# Mutating a nanobody against a carboxymuconolactone decarboxylase-like protein

The most distinctive residue of this site has no side chain: a glycine near the end of a helix, with leucines and charged residues nearby. It belongs to our target, a carboxymuconolactone decarboxylase-like domain-containing protein from Actinomycetes.

Target: MRSPEDVERGRARFAEIMSFPAPTSDVPFVRDGVVASVFGDLWTRDGLSDRDRRLISITCACQSAVPGAIEQHLRAALGSGDLSMAELQEFLLHFAYYAGWPRASQVHQILTALAAELGPETEAPA

Starting nanobody: QVQLQESGGGLVQAGDSLRLSCAASGRPSIPLALGWFRQAPGKEREFVAASFLSTYYADSVKGRFTISRNNAKNTVYLQMNSLKPEDTAVYYCVAAKGLKALLSKYDDDSGYWGQGTQVTVSS

Structure prediction before any mutation:
């Protein structure tokens, strides 16, 4: 069971990396695994930059073909400012050559939707 | 370079609402995360809310404040409802390359900052 301090460190890092609040579950997979260990221990290490770690995580999500995970990680990479749309388009092309074009086409559709979100929005209601 | 101009501050009573606006101008080469920080007298500057491809709120304002933006006008808004005396502060508009810089409690000059607008909430 991870300490409350380890969990709090993971929550802070999760917000920085994923750009939304960390889950608040007591299930060991979530509390001790995702929050404390992945974000508290792994994402606080010096050995790779945040940008490099994102590319690894994105590749794993794309290879697993889970659309929600793919979208979540791509959105976080763009939203954090760690990767640009241009860089993610280059990633997509690279991924297609190594993982195949049918799988990459799914990723392409998700990236296209995110690129559309970067366009103009209407003024917020008063 | 990006210039930020805040507006909408003022003096209100507890329970009132205010809407802050911040217009970004200049020649940004990429879309920017836009957000708000505030600083009460004698306290450190603190994060309030930010918007890019997602939104994030400080716990102290969640449920009461709503951030929104109009990318065509390069403008971000902060709707502040149910205002409390502890919301009294100078509110600064900020722009950065992404949300991570705003959320990491980073305190350097990596972003662009407005001059601030005073919000005063009397009891």
């Amino acid at each position: 069971m991870r300490s409350p301090e380890d969990v709090e460190r993971g929550r802070a890092r999760f917000a920085e990396i994923m750009s939304f609040p960390a889950p608040t579950s007591d299930v060991p997979f979530v509390r001790d695994g995702v929050v404390a260990s992945v974000f508290g221990d792994l994402w606080t290490r010096d050995g790779l930059s945040d940008r490099d770690r994102r590319l690894i995580s994105i590749t794993c999500a794309c290879q697993s073909a889970v659309p929600g995970a793919i979208e979540q990680h791509l959105r976080a990479a763009l939203g954090s400012g760690d990767l640009s749309m241009a860089e993610l388009q280059e990633f997509l092309l690279h991924f297609a050559y190594y993982a195949g074009w049918p799988r990459a086409s799914q990723v392409h559709q998700i990236l296209t939707a995110l690129a559309a979100e970067l366009g103009p929005e209407t003024e917020a209601p008063a | 370079q990006v210039q930020l101009q805040e507006s909408g501050g003022g003096l209100v009573q507890a329970g009132d609402s205010l809407r802050l606006s911040c217009a970004a101008s200049g020649r940004p080469s990429i879309p920017l995360a836009l957000g708000w920080f505030r600083q009460a007298p004698g306290k450190e500057r603190e994060f309030v809310a930010a918007s890019f491809l997602s939104t994030y709120y400080a716990d102290s304002v969640k449920g009461r404040f709503t951030i929104s933006r109009n990318n065509a006008k390069n403008t971000v808004y902060l709707q502040m409802n149910s205002l409390k005396p502890e919301d009294t502060a100078v509110y600064y508009c900020v722009a950065a390359k992404g949300l991570k810089a705003l959320l990491s409690k980073y305190d350097d000059d990596s972003g662009y900052w407005g001059q601030g607008t005073q919000v005063t909430v009397s009891s």

All structures and outcomes here are computed, with no experimental confirmation. Numbering is sequential along each chain, with no antibody scheme.

Initially, the binder's CDR2 loop lays Phe52, Leu53 and Tyr56 against mostly nonpolar surface. In CDR3, Leu99 forms a backbone hydrogen bond with that glycine, target Gly79, while Lys100 makes salt bridges to target Asp50 and Asp82. Each step mutates the running best binder and is judged against it.

## Step 1: Lys100Arg

Q: Is Lys100Arg likely to harm binding?

A: Yes, likely very harmful. Arginine keeps the charge that pairs with target Asp50 and Asp82, yet the binder can no longer be placed reliably. Its broader tip may not fit where lysine's does. Lysine stays.

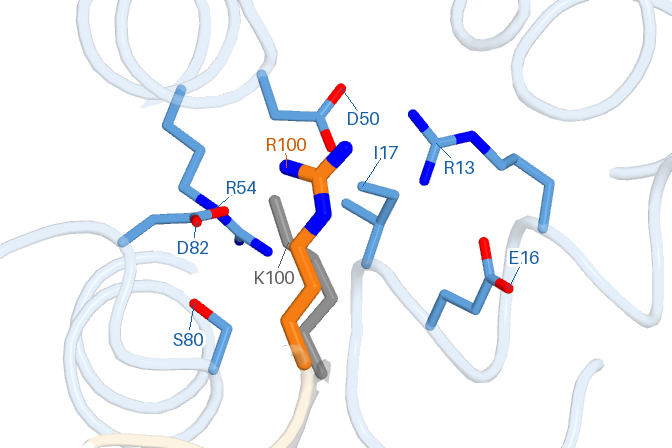
Lys100Arg laid onto the earlier pose, with the old side chain gray, the new one orange and target residues, including Asp50 and Asp82, blue. Here and below, any dashes link polar atoms that lie close in one sampled model; the description keeps to bonds found in a majority of the models.

## Step 2: Tyr56Lys, Lys100Gly, Leu103Asp

Q: How do these mutations change affinity?

A: They probably lower it sharply, and are dropped. The binder's position becomes uncertain. Glycine cannot make the salt bridges, lysine replaces a ring resting on target Phe20 and Pro21, and aspartate puts negative charge near target Glu16. Any could contribute.

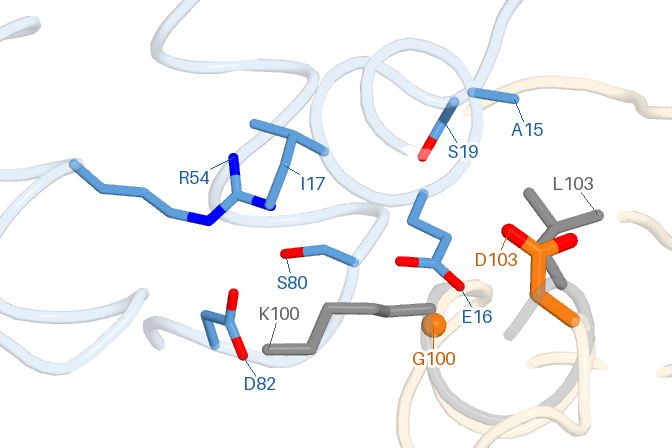
Lys100Gly and Leu103Asp on the earlier pose, near target Glu16 and Asp82.

## Step 3: Pro31Lys

Q: How does Pro31Lys rate as a modification?

A: Beneficial to predicted binding. This CDR1 proline has no steady contact, whereas lysine reaches target Glu121. A long, positive side chain plausibly suits that acidic loop. Lys31 is carried forward.

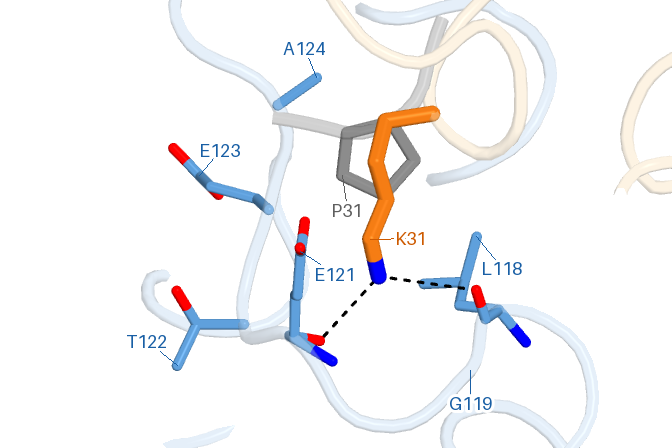
Pro31Lys beside target Leu118 and Glu121.

## Step 4: Lys97Arg, Leu103Val, Lys105Phe

Q: Is their effect on affinity positive, negative or null?

A: Strongly negative, as modelled, so none is kept. Beforehand, binder Lys97 rests on target Gly81, while Leu103 and Lys105 graze target Glu16. Afterwards there is no dependable structure to show which change matters.

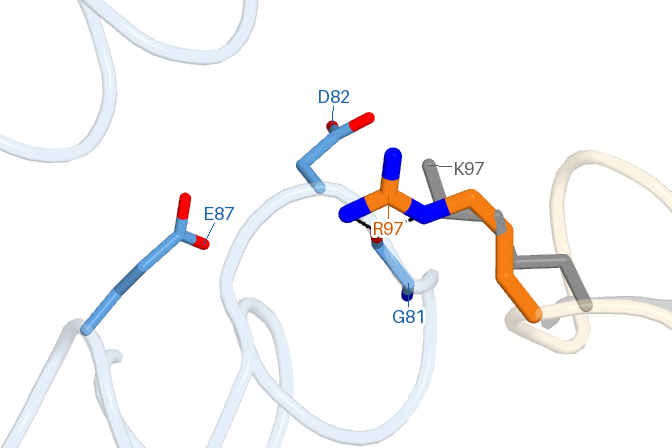
Lys97Arg near target Gly81 and Asp82.

## Step 5: Arg27Ile

Q: What does Arg27Ile mean for binding?

A: Predicted binding is about unaltered. This CDR1 position loosens its contact with target Pro125, while binder Ile30 gains one with target Leu118, perhaps an even trade. The running best keeps arginine.

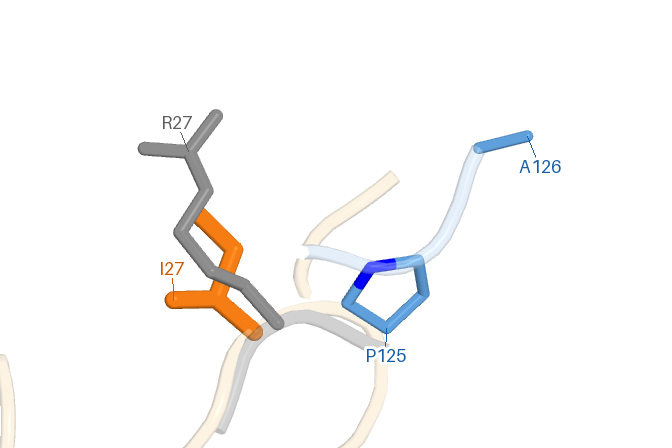
Arg27Ile beside target Pro125 and Ala126.

## Step 6: Leu99Tyr

Q: Should Leu99Tyr be considered a downgrade?

A: Yes, a predicted downgrade. Tyrosine keeps the backbone bond to target Gly79 and adds packing there and on Ser19, but binder Leu53 loses its hydrogen bond to target Arg75. The ring may nudge CDR2 out of position. Leucine stays.

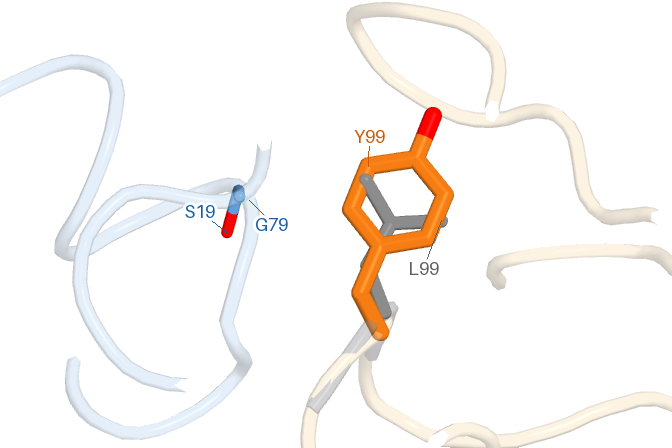
Leu99Tyr with target Ser19 and Gly79.

## Step 7: Arg27Lys, Tyr56Met, Leu99Ile

Q: Is this trio likely to harm binding?

A: No, likely beneficial, and all three are kept. Met56 covers target Ala15, Phe20 and Pro21 as tyrosine did, Ile99 retains the backbone bond, and Lys27 lets go of target Pro125. Elsewhere, binder Ser54 gains a hydrogen bond to target Ser19's backbone, and binder Leu103 settles against target Glu16. No single mutation can claim the credit.

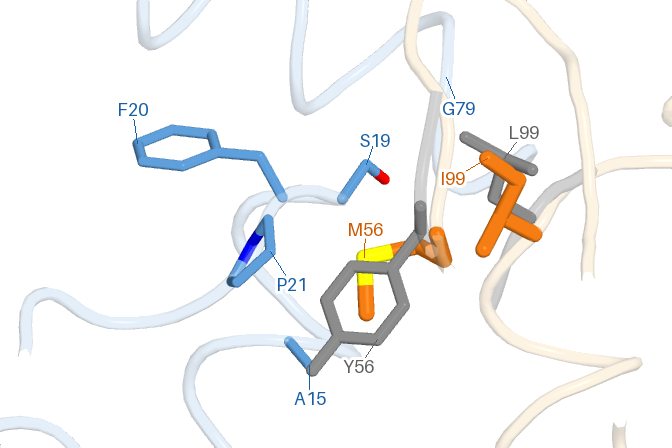
Tyr56Met and Leu99Ile with target Phe20, Pro21 and Gly79.

## Step 8: Phe52Leu

Q: How does Phe52Leu change affinity?

A: It raises predicted affinity and is carried forward. Leucine still meets target Gly79 but no longer reaches Leu118. Binder Lys31 and Ser54 lose hydrogen bonds, though Ser54 now lies against target Ser19. These contacts do not explain the gain.

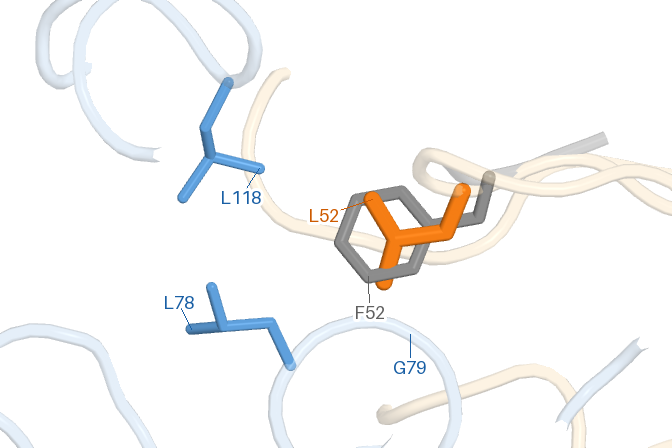
Phe52Leu beside target Leu78, Gly79 and Leu118.

## Step 9: Ile30Arg, Met56Tyr, Ile99Pro

Q: How does this combination rate?

A: Very harmful to predicted binding, and it is discarded. No clear binding arrangement emerges. Tyr56 was tolerated earlier, so suspicion falls on arginine, replacing an isoleucine against target Glu121, and proline, which could disrupt the backbone bond to target Gly79.

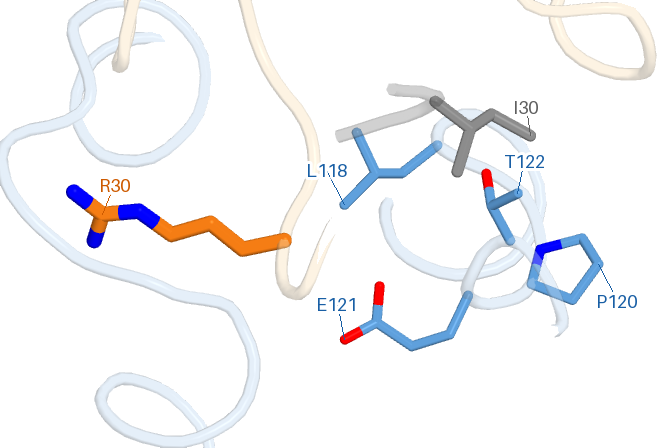
Ile30Arg on the earlier pose, near target Leu118 and Glu121.

## Step 10: Lys97Pro, Ile99Leu, Lys100Gly

Q: Is their effect on affinity positive, negative or null?

A: Heavily negative in the prediction, so the running best stands. The docking becomes unreliable. Leu99 has worked before, leaving the lost lysine contacts with target Gly81, Asp50 and Asp82, or a reshaped CDR3, as likelier causes.

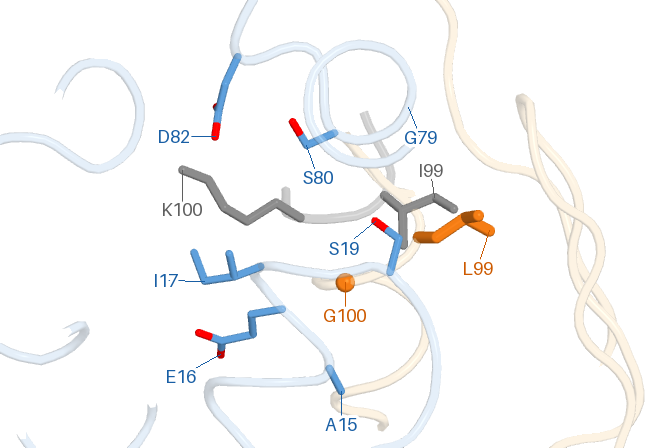
Lys100Gly and Ile99Leu near target Gly79, Ser80 and Asp82.

## Step 11: Lys31Arg, Thr55His, Lys100Tyr

Q: What is the binding consequence of this variant?

A: Greatly reduced binding is expected, and it is set aside. Binder Lys31 had leaned on target Leu118, and Thr55 had brushed target Phe20. The new contacts are uncertain, but an uncharged tyrosine cannot replace Lys100's salt bridges.

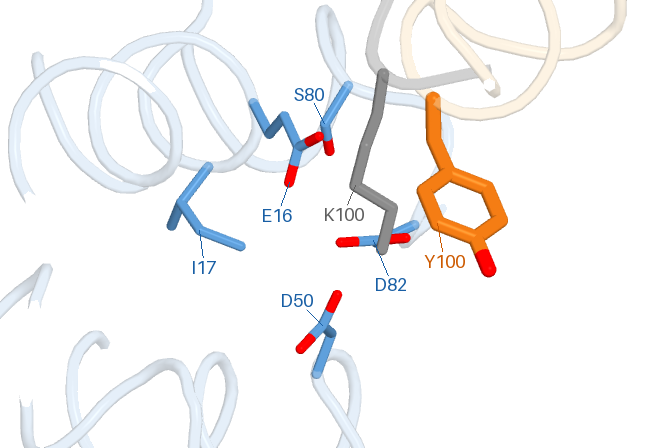
Lys100Tyr on the earlier pose, near target Asp50 and Asp82.

## Step 12: Ile30Val, Leu53Met, Ser104Thr

Q: Is this variant a downgrade from the running best?

A: No, a predicted upgrade, and all three are adopted. Met53 keeps leucine's backbone bond to target Arg75 and its contacts with Leu78, Glu117 and Leu118, and adds packing against Arg75, Gly79 and Leu114. Flexible methionine may fit better between these helices. However, Thr104 also sits more closely against target Glu16, and Val30 eases away from target Glu121, so methionine's share is unknown.

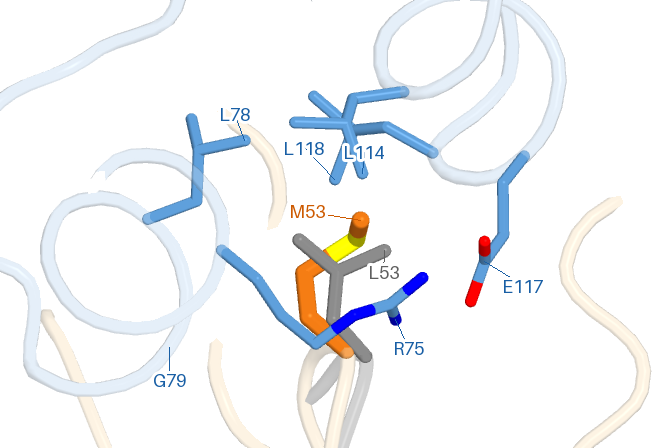
Leu53Met among target Arg75, Leu78, Leu114 and Leu118.

## Step 13: Val30Leu, Leu52Met, Ser54Phe

Q: Are these mutations likely to harm binding?

A: Yes, likely very harmful, and none is kept. Position 30 loses its faint contacts, but Met52 adds target Leu78, and Phe54 extends from target Ser19 to Phe20, Arg75 and Ala76. The added contacts leave the loss unexplained, though crowding is possible.

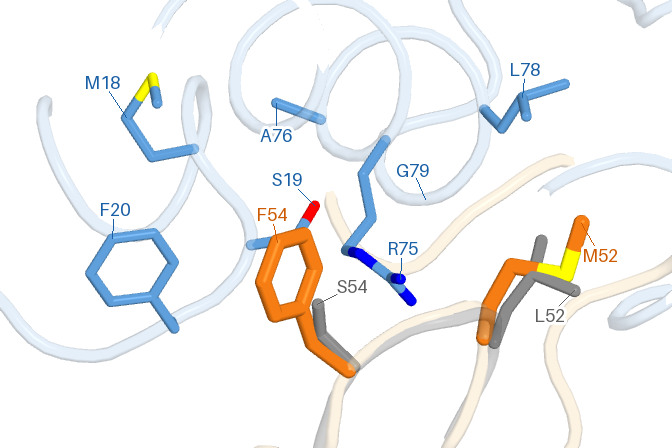
Ser54Phe and Leu52Met with target Phe20, Arg75 and Leu78.

## Step 14: Ser29Glu, Gly98Glu, Lys100Gln

Q: How does this set change affinity?

A: It probably lowers it greatly, and is dropped. The binder finds no convincing seat. Glutamine removes the charge facing the target's aspartates, while the glutamates replace small residues skimming target Glu121 and Gly79 to Gly81. Repulsion and bulk are both plausible causes.

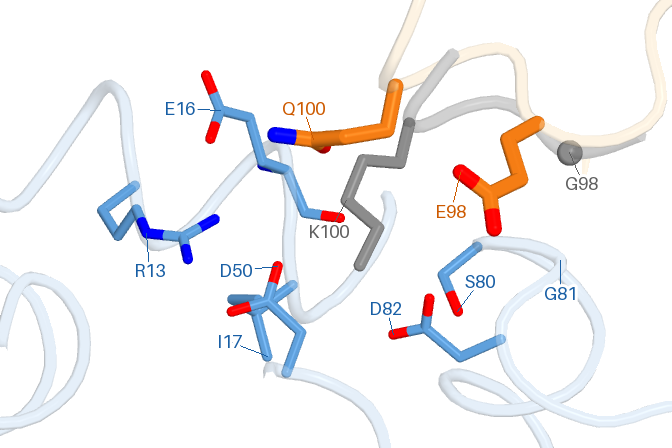
Lys100Gln and Gly98Glu on the earlier pose, near target Asp50, Gly81 and Asp82.

## Step 15: Lys97Leu

Q: How does Lys97Leu rate as a modification?

A: Very harmful to computed binding, so lysine stays. Its modest contact with target Gly81 hardly explains why the whole complex becomes uncertain. It may support CDR3's shape or complement nearby acidic residues.

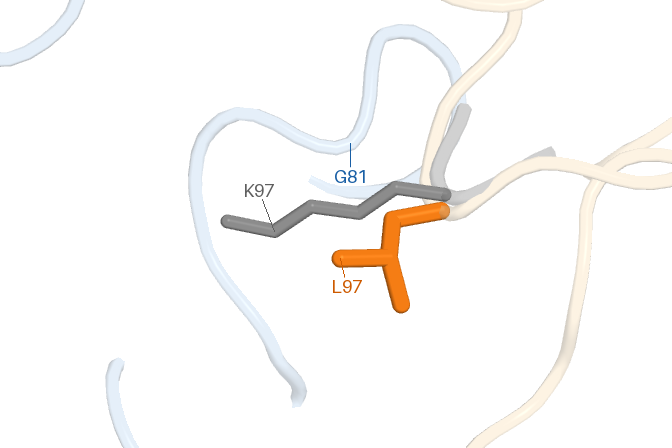
Lys97Leu on the earlier pose, beside target Gly81.

## Step 16: Lys100Arg, Leu103Pro, Thr104Lys

Q: Is their effect on affinity positive, negative or null?

A: Strongly negative, as predicted, and none is retained. The interface cannot be modelled with confidence. Binder Leu103 and Thr104 both lay against target Glu16, and changing them may hurt, but Lys100Arg alone produced a large loss in step 1.

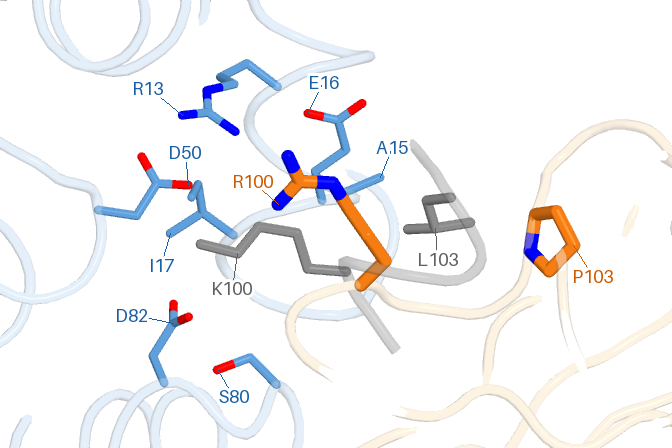
Lys100Arg and Leu103Pro on the earlier pose, near target Glu16, Asp50 and Asp82.

## Step 17: Met53Ser

Q: What does Met53Ser mean for binding?

A: Much weaker predicted binding, so methionine stays. The binder's placement becomes doubtful. Serine could in principle keep the backbone bond to target Arg75, but seems too short and polar to cover target Leu78, Leu114 and Leu118.

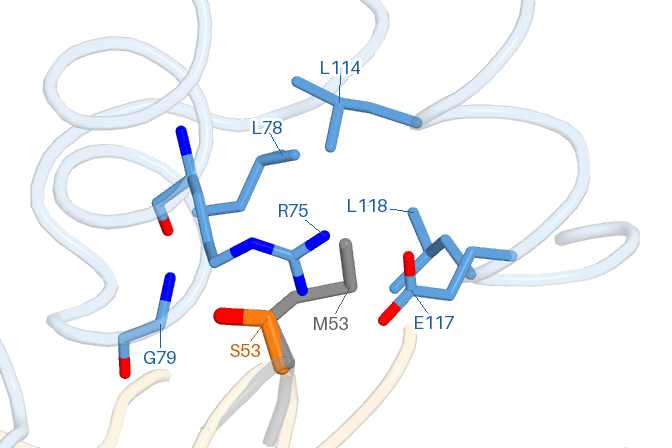
Met53Ser on the earlier pose, among target Leu78, Leu114 and Leu118.

## Step 18: Val30Tyr, Met53Trp, Ile99Asn

Q: Should this variant be considered a downgrade?

A: Yes, a large predicted downgrade, and it is discarded. No trustworthy complex results. Tryptophan may overfill methionine's space between the helices, tyrosine adds bulk near target Glu121, and asparagine may unsettle the backbone bond to target Gly79. Their effects cannot be separated.

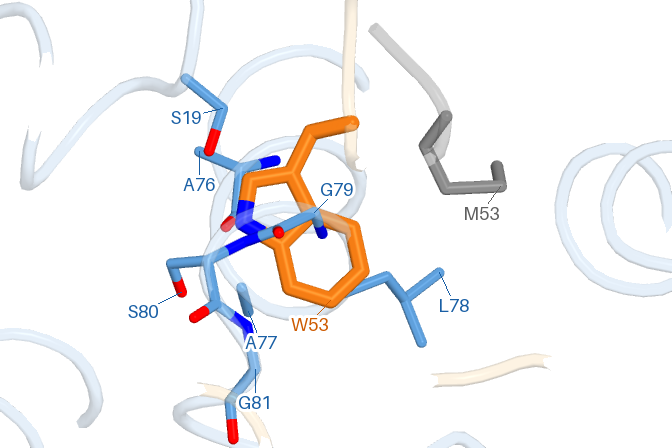
Met53Trp on the earlier pose, near target Leu78 and Gly79.

## The resulting design

The overall best comes from step 12 and is predicted to bind far better than the start. It carries Arg27Lys, Ile30Val, Pro31Lys, Phe52Leu, Leu53Met, Tyr56Met, Leu99Ile and Ser104Thr.

Sequence: QVQLQESGGGLVQAGDSLRLSCAASGKPSVKLALGWFRQAPGKEREFVAASLMSTMYADSVKGRFTISRNNAKNTVYLQMNSLKPEDTAVYYCVAAKGIKALLTKYDDDSGYWGQGTQVTVSS

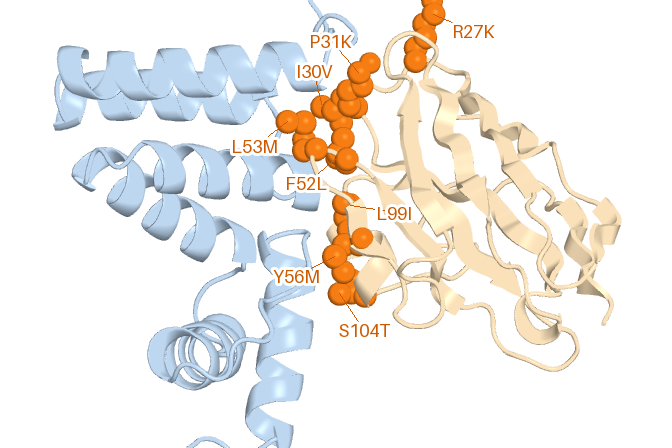
The whole complex, with the target pale blue, the binder pale orange and side chains that differ from the start as orange spheres.

## What this target wants

The predictions favor lysine at binder position 100, pairing with target Asp50 and Asp82, and a flexible hydrophobic residue at 53, methionine or leucine, against the target's leucines. They also favor keeping binder Lys97 beside target Gly81.

Around this core, binder Lys31 and Leu52 each improve predicted binding alone. Isoleucine or leucine suits position 99, whose backbone bonds to target Gly79, and methionine or tyrosine at 56 covers target Phe20 and Pro21.

The predictions disfavor replacing Lys100, even with arginine, along with serine at 53, leucine at 97 and tyrosine at 99. Large rings at 53 or 54, and prolines or acidic residues introduced into CDR3, also look risky, though they appear only alongside other mutations.